Designing a nanobody against YunG

The target is the bacterial protein YunG: MISSSEENIKEFQNILYKCWSINSSSKWTSNNPANGQCGVTSLVVNDFFGGDILKTKTLEGWHYYNRIEDNRFDFTDSQFLEKPMYLDILSNREEAFSDTNTEQYEYLRSRIKEYYSNM

The starting nanobody, numbered sequentially rather than by an antibody scheme, is: QLQLQESGPGLVKPSETLSLTCTVSGGSISAAFYFWGWIRQPPGKGLEWIGHIAVGGLTFYNPSLENRVTISVDTSKNQFSLKLSSVTAADTAVYYCARGRPRIGGKRGRALDYRGQGTLVTVSS

Predicted complex (target, then binder):
Amino acid sequence: MISSSEENIKEFQNILYKCWSINSSSKWTSNNPANGQCGVTSLVVNDFFGGDILKTKTLEGWHYYNRIEDNRFDFTDSQFLEKPMYLDILSNREEAFSDTNTEQYEYLRSRIKEYYSNM
Amino acid sequence: QLQLQESGPGLVKPSETLSLTCTVSGGSISAAFYFWGWIRQPPGKGLEWIGHIAVGGLTFYNPSLENRVTISVDTSKNQFSLKLSSVTAADTAVYYCARGRPRIGGKRGRALDYRGQGTLVTVSS
């Protein structure tokens, strides 16, 4: 049970690393692929798995992440040297979308969707 | 133990809409990281993927069928459904509902871990 969920998380995380690029965030680098990806990633995670979009405050502004089945998932935490203080404030798609744009969102969603389209 | 059961009419007239429901028991359709899908097997032929849906609502359809297919989820009933419009005799098949997992690493096959026993749907005048 726990190992199946962990496999699913690892599988999705690996796909994210393959798909993140300058086209999903202007802050992307090969050394920090998750940089600036939190808004766009939280939206795509919500598209696939439902649940809530959460936010917390960081020195650089709002950080977006997800809650699925009462568990927190921050798929972009690798962008940070130290994990943020998670306040788990309820957010929504409109707020997360203000952290990205249509081109970046459609790029990432499309790239991720290709990995699952042969199911 | 998770179980999936197909239900719906076994006979559908040409040009009408084929409508099937899959009832999930022994587990939740809202469980994270699973996809819920439909496959079919026409007489004397192999399995054909119809489509699947993530619980968040994102749908994936076989391109050959996508103009006629709708898959939806009803979490309150722990069910998901298939509607296939404008059917012809070519749509006669055994229809199965299934649960799958996301697959990583490219060219792997479909990752179905549970499948219903199937229901025959005949398209006939």
């Amino acid at each position: 049970m726990i190992s199946s969920s962990e496999e699913n998380i690892k599988e999705f995380q690996n796909i994210l690393y393959k798909c993140w690029s300058i086209n999903s965030s202007s802050k992307w680098t090969s050394n920090n692929p998750a940089n600036g990806q939190c808004g766009v990633t939280s939206l795509v995670v919500n598209d696939f798995f439902g649940g809530d979009i959460l936010k917390t405050k960081t020195l650089e502004g709002w950080h977006y992440y997800n809650r699925i089945e009462d568990n927190r998932f921050d798929f972009t935490d690798s962008q940070f040297l130290e994990k943020p203080m998670y306040l788990d404030i309820l957010s929504n798609r409109e707020e997360a979308f203000s952290d990205t744009n249509t081109e970046q969102y459609e790029y990432l969603r499309s790239r991720i969707k290709e990995y699952y389209s042969n199911m | 133990q998770l179980q999936l059961q197909e239900s719906g009419p076994g006979l559908v007239k040409p040009s009408e809409t084929l409508s099937l429901t899959c009832t999930v028991s022994g587990g939740s359709i809202s469980a994270a990281f699973y996809f819920w899908g439909w496959i079919r097997q026409p007489p004397g032929k192999g399995l054909e993927w119809i489509g699947h849906i993530a619980v968040g609502g994102l749908t994936f359809y076989n391109p050959s069928l996508e103009n006629r297919v709708t898959i939806s989820v009803d979490t309150s009933k722990n069910q998901f459904s298939l509607k296939l419009s404008s059917v012809t005799a070519a749509d006669t098949a055994v229809y199965y509902c299934a649960r799958g997992r996301p697959r990583i690493g490219g060219k792997r096959g479909r990752a179905l871990d549970y499948r219903g026993q199937g229901t025959l749907v005949t398209v006939s005048s």

All structures and changes in binding described here are computed predictions that no measurement has confirmed.

The nanobody's V55, in CDR2, rests against the target's F49. Is the effect of V55A on affinity positive, negative, or null? Positive, and predicted to be large. Alanine still touches F49, and its backbone now hydrogen-bonds to that of target F48. Nearby, the binder's L58 gains a backbone bond to target D47. The smaller side chain probably lets the two main chains approach closely enough to pair. This mutant becomes the parent, the design on which further mutations are made.

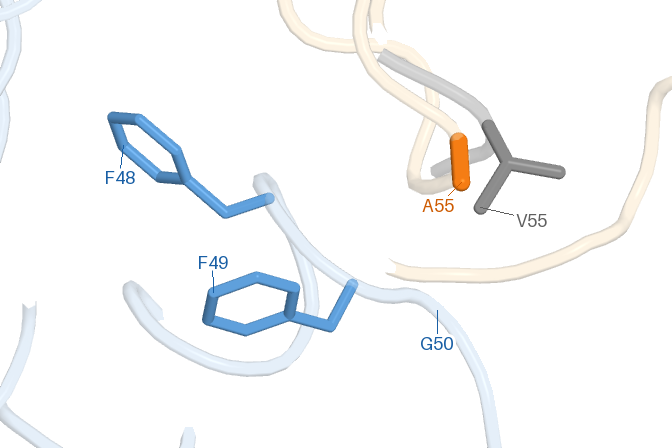
V55A is shown beside target F48, F49 and G50, with the old side chain gray, the new one orange and the target's residues blue. The close-ups each come from a single predicted structure, whose polar contacts are dashed; the text goes by what most predictions agree on, which may be fewer bonds.

In CDR2, H52 hydrogen-bonds to the backbone of target Y116 and touches N118 and M119, while R110 in CDR3 also meets M119. Is H52L/R110Y an upgrade over the parent for binding? No, it's a predicted downgrade. The tyrosine contacts target Y116 and M119 and forms a backbone bond with N118, but the leucine only grazes Y116, and the nanobody shifts on the target. Losing the histidine's hydrogen bond may contribute, though the two mutations cannot be judged separately.

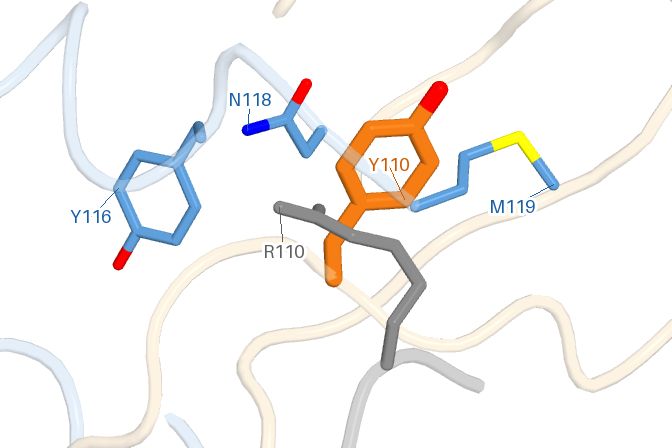
R110Y is shown with target Y116, N118 and M119, with the old binder laid onto the new pose.

G56 in CDR2 makes a backbone-to-backbone hydrogen bond with target F48. Would you expect G56N to destabilise the complex? Yes, the complex is likely destabilised, and severely. The mutant cannot be placed reliably on the target, so its contacts are unknown. A plausible reason is that asparagine is hard to accommodate where the main chains run so close.

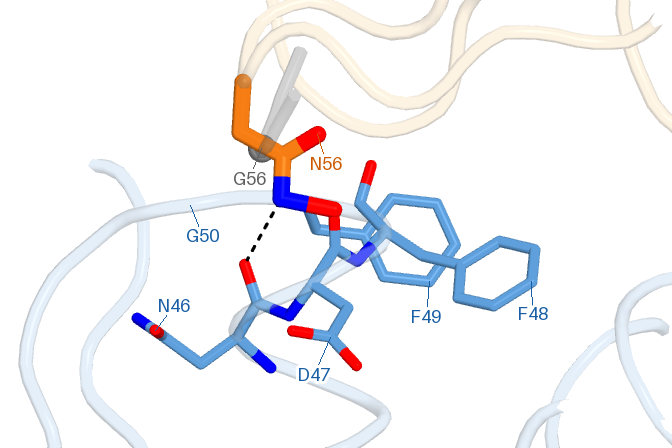
G56N is shown beside the target stretch from N46 to G50.

G56L puts a hydrophobic side chain on the same glycine that bonds to target F48. Is its effect on affinity positive, negative, or null? Strongly negative, according to the prediction. Again no trustworthy binding arrangement emerges. Since polar and nonpolar residues of similar size fare alike, crowding seems a likelier cause than polarity.

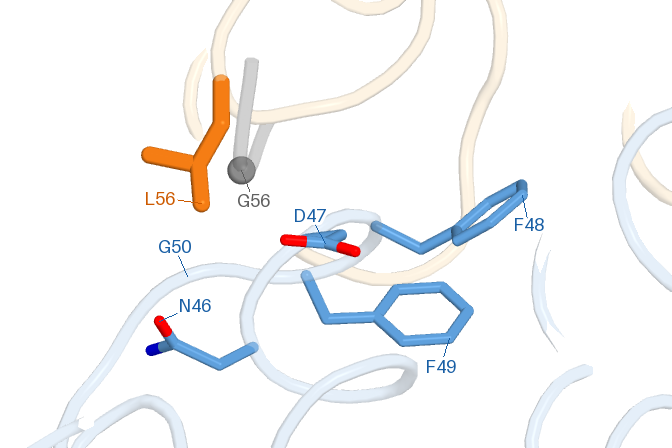
G56L is shown with target N46, D47, F48, F49 and G50.

A98, at the base of CDR3, only brushes target M119. Is A98I an upgrade for binding? No, it's predicted to be a sideways move, and the parent stays. Isoleucine finds no consistent contact, while the binder's W49 loses touch with target S117 and its L112 with target M119. The position seems too peripheral for added bulk to help.

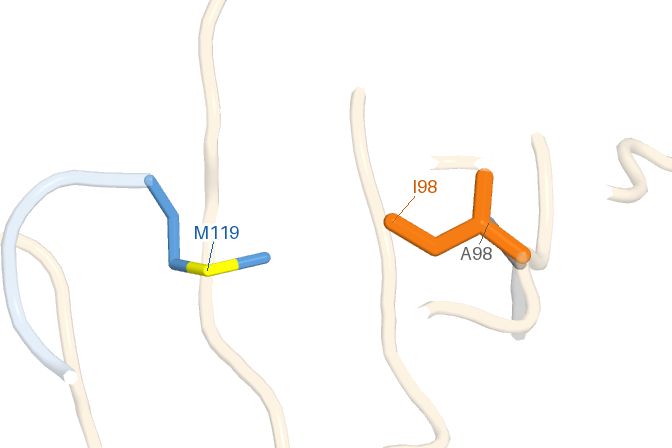
A98I is shown with target M119.

In CDR3, I104 lies against target E11 and I15, and the binder's R110 against target M119. Would you expect I104T/R110V to destabilise the complex? No, the complex is likely stabilised, and this mutant becomes the parent. Threonine hardly reaches E11, but valine sits against target Y116 and M119 and pairs its backbone with N118. The binder's G105 and G106 gain backbone bonds to target E11, and its R108 meets target Y115. The loop appears to settle more favorably as a whole, so neither mutation can take the credit alone.

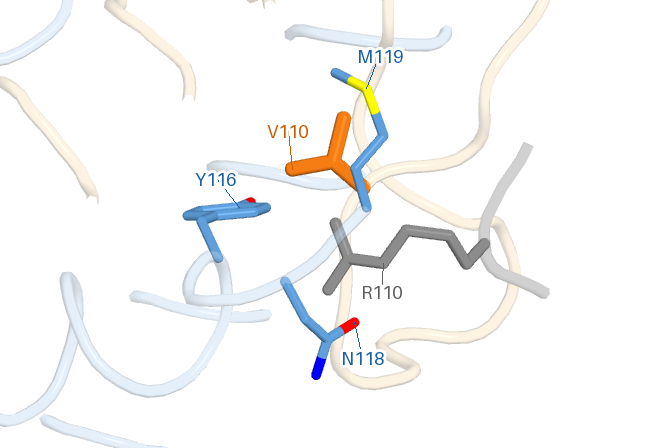
R110V is shown with target Y116, N118 and M119, with the old binder superimposed on the new pose.

The binder's H52 still bonds to the backbone of target Y116 and touches N118 and M119. Is the effect of H52N on affinity positive, negative, or null? About null in the prediction, so histidine stays. Asparagine keeps the hydrogen bond and gives up the other contacts, suggesting that a polar group here matters more than the ring's packing.

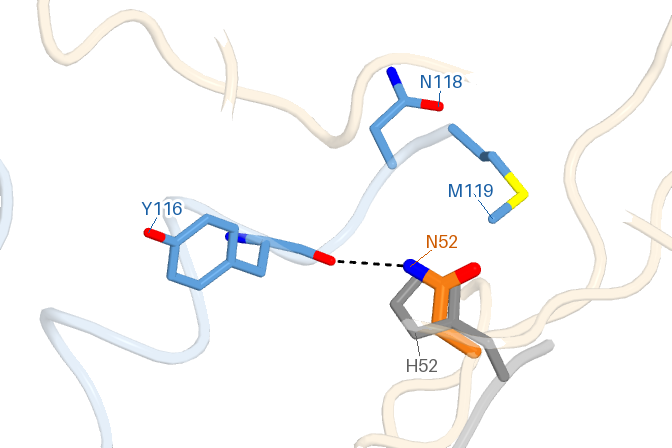
H52N is shown with target Y116, N118 and M119.

A32 in CDR1 touches target E69 and bonds to it through its backbone, while G109 in CDR3 pairs with the backbone of target Y115. Is A32T/G109N an upgrade over the parent? No, it's a downgrade in predicted binding. Threonine keeps the bond to E69 but loses the packing, and asparagine bonds to the Y115 backbone while touching Y115 and Y116. The binder's T104 gains bonds to target E11, but its G105 and G106 lose theirs, and its R108 leaves target Y115. This rearrangement of CDR3 may be the cost, although either mutation could be responsible.

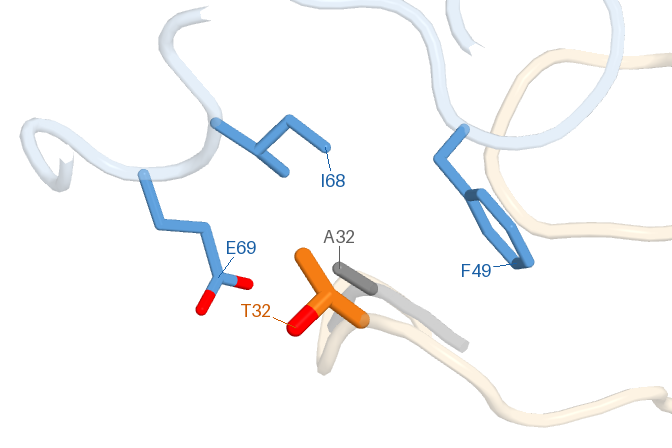
A32T is shown with target F49, I68 and E69.

A54 in CDR2 sits against target F48. Would you expect A54N to destabilise the complex? Yes, it is likely destabilised. Asparagine still touches F48 and adds a hydrogen bond to its backbone, but the binder's F35 loses contact with that residue. The larger, polar side chain probably disturbs hydrophobic packing that is worth more than the new bond.

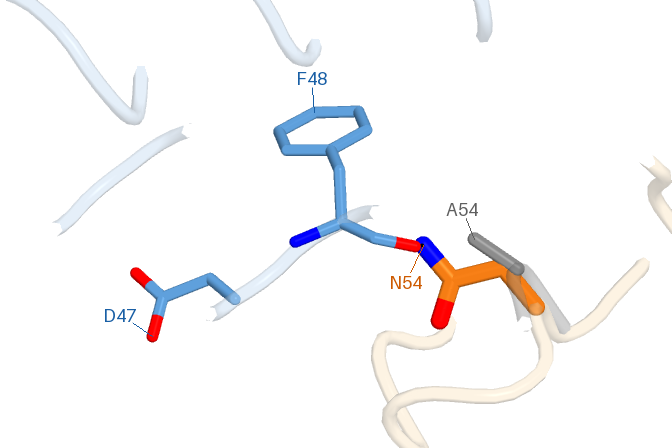
A54N is shown with target D47 and F48.

Within CDR3, R103 skims target E11 and R108 leans on target Y115. Is the effect of R103S/R108Y on affinity positive, negative, or null? Negative, as computed. Serine's backbone bonds to Y115, and the new tyrosine lies against target N118 and M119. The binder's T104 picks up target E11 as its G105 and G106 let go, and its R101 loses a hydrogen bond to target S4. The E11 exchange resembles that in A32T/G109N, hinting that the parent's loop arrangement suits this surface better.

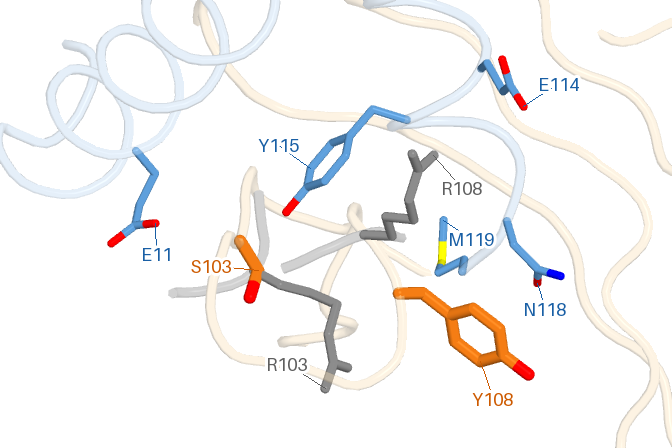
R103S and R108Y are shown with target E11, E114, Y115, N118 and M119.

T59 in CDR2 bonds through its backbone to target K113, and V110 in CDR3 contacts target Y116, N118 and M119. Is T59Y/V110Y an upgrade for binding? No, it's modelled as a downgrade. The binder's Y59 loses the bond and scarcely reaches K113, while its Y110 touches N118 and M119 without valine's backbone bond or its contact with Y116. One or both rings may be too bulky to keep the main chain in position.

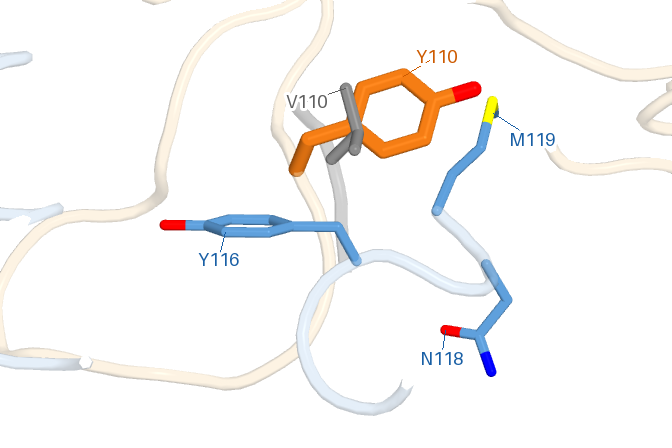
V110Y is shown with target Y116, N118 and M119.

T104 in CDR3 makes only glancing contact with target E11. Would you expect T104H to destabilise the complex? No, its stability likely stays about the same, and threonine is retained. Histidine reaches target E7 and hydrogen-bonds to it. A bond to a probably exposed glutamate must compete with water, which may explain why it brings no clear gain.

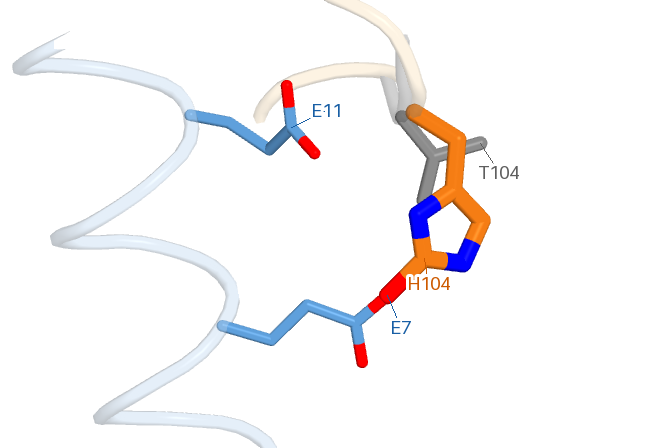
T104H is shown with target E7 and E11.

Back in CDR2, G56 retains its backbone bond to target F48. Is the effect of G56F on affinity positive, negative, or null? The predicted effect is negative. The ring lies against target F49 and G50, but the bond to F48 disappears, as does the one from the binder's A32 to target E69. The drop is milder than with asparagine or leucine on the earlier parent, so size alone does not set the penalty. Perhaps the ring's packing repays part of it.

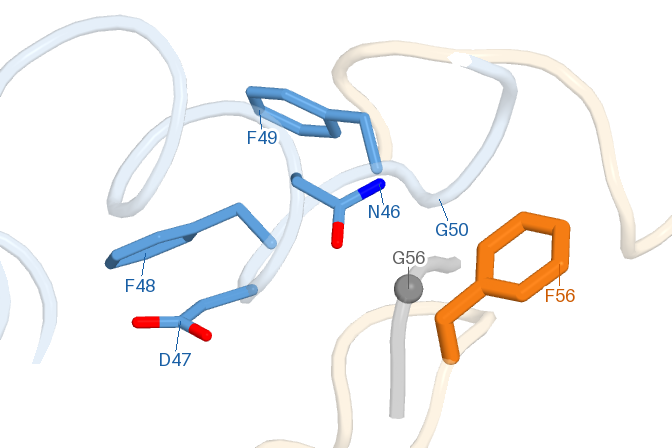
G56F is shown beside target residues N46 through G50.

G56A adds just a methyl group to that glycine facing target F48. Is it an upgrade over the parent? No, it's a sideways move in predicted binding, so glycine stays. Alanine preserves the backbone bond and touches target F48 and F49. There appears to be room for a methyl group, but little reward for it.

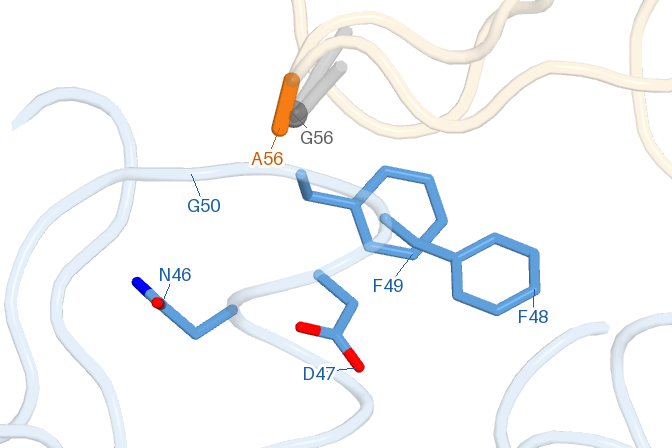
G56A is shown beside target residues N46 through G50.

The backbone of G106 in CDR3 hydrogen-bonds to target E11 and K18. Would you expect G106Q to destabilise the complex? No, stability is likely much the same, and the parent is kept. Glutamine retains the backbone bond to E11, adds a side-chain bond to it, and lies along target N14, I15 and K18. Losing the bond to K18 and restraining a flexible side chain may offset these gains.

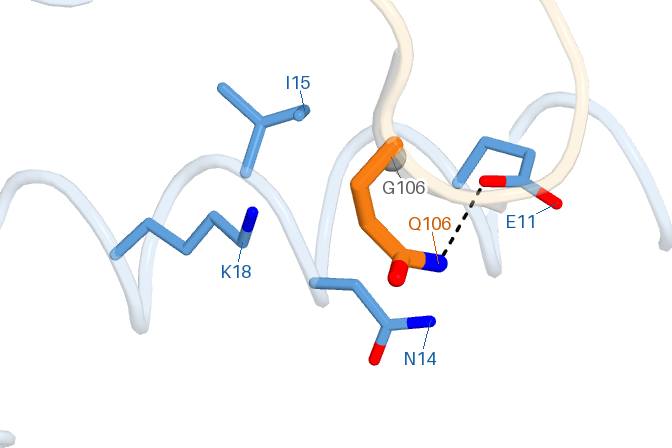
G106Q is shown with target E11, N14, I15 and K18.

P102 in CDR3 rests against target N8 and Y116. Is the effect of P102M on affinity positive, negative, or null? Positive in the prediction, and the mutation is kept. Methionine holds both contacts and extends to target F12 and F49, while the binder's A32 and A55 also gain contact with F49. Its long, flexible, nonpolar side chain probably fills space among the aromatic rings that proline cannot reach.

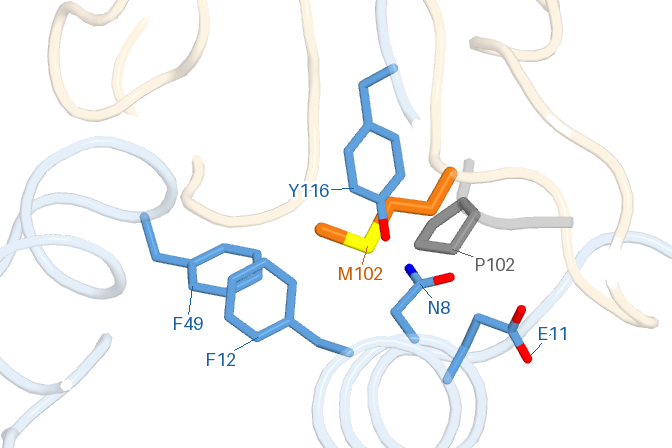
P102M is shown with target N8, E11, F12, F49 and Y116.

The best design overall carries V55A/P102M/I104T/R110V. It is predicted to bind far better than the starting nanobody, and its interface is modelled with confidence.

Its sequence is: QLQLQESGPGLVKPSETLSLTCTVSGGSISAAFYFWGWIRQPPGKGLEWIGHIAAGGLTFYNPSLENRVTISVDTSKNQFSLKLSSVTAADTAVYYCARGRMRTGGKRGVALDYRGQGTLVTVSS

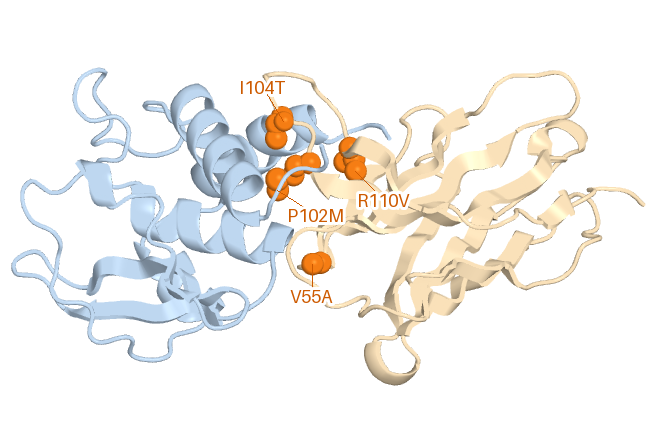
The final complex is shown with the target pale blue, the binder pale orange and the side chains that differ from the start as orange spheres.

The predictions favor a binder that covers YunG's aromatic residues F48, F49 and Y116 and pairs with the backbone beside them. In CDR2 this calls for small residues: alanine at 54 and 55, and glycine or alanine at 56. The binder's F33, F35, L58 and F60 supply hydrophobic packing around them, though no mutant tests these positions. At binder position 52, either histidine or asparagine provides a hydrogen bond to the backbone of target Y116.

In CDR3, the predictions favor methionine at 102 to reach the aromatic patch, and threonine at 104 together with valine at 110, with the main chain at 109 and 110 bonded to target Y115 and N118. They disfavor asparagine at binder position 54, the larger side chains tried at 56, and both combinations that put tyrosine at 110. Extra polar contacts from 104 or 106 bring no clear predicted gain, and new contacts that come at the expense of existing backbone bonds or aromatic packing are generally a poor trade.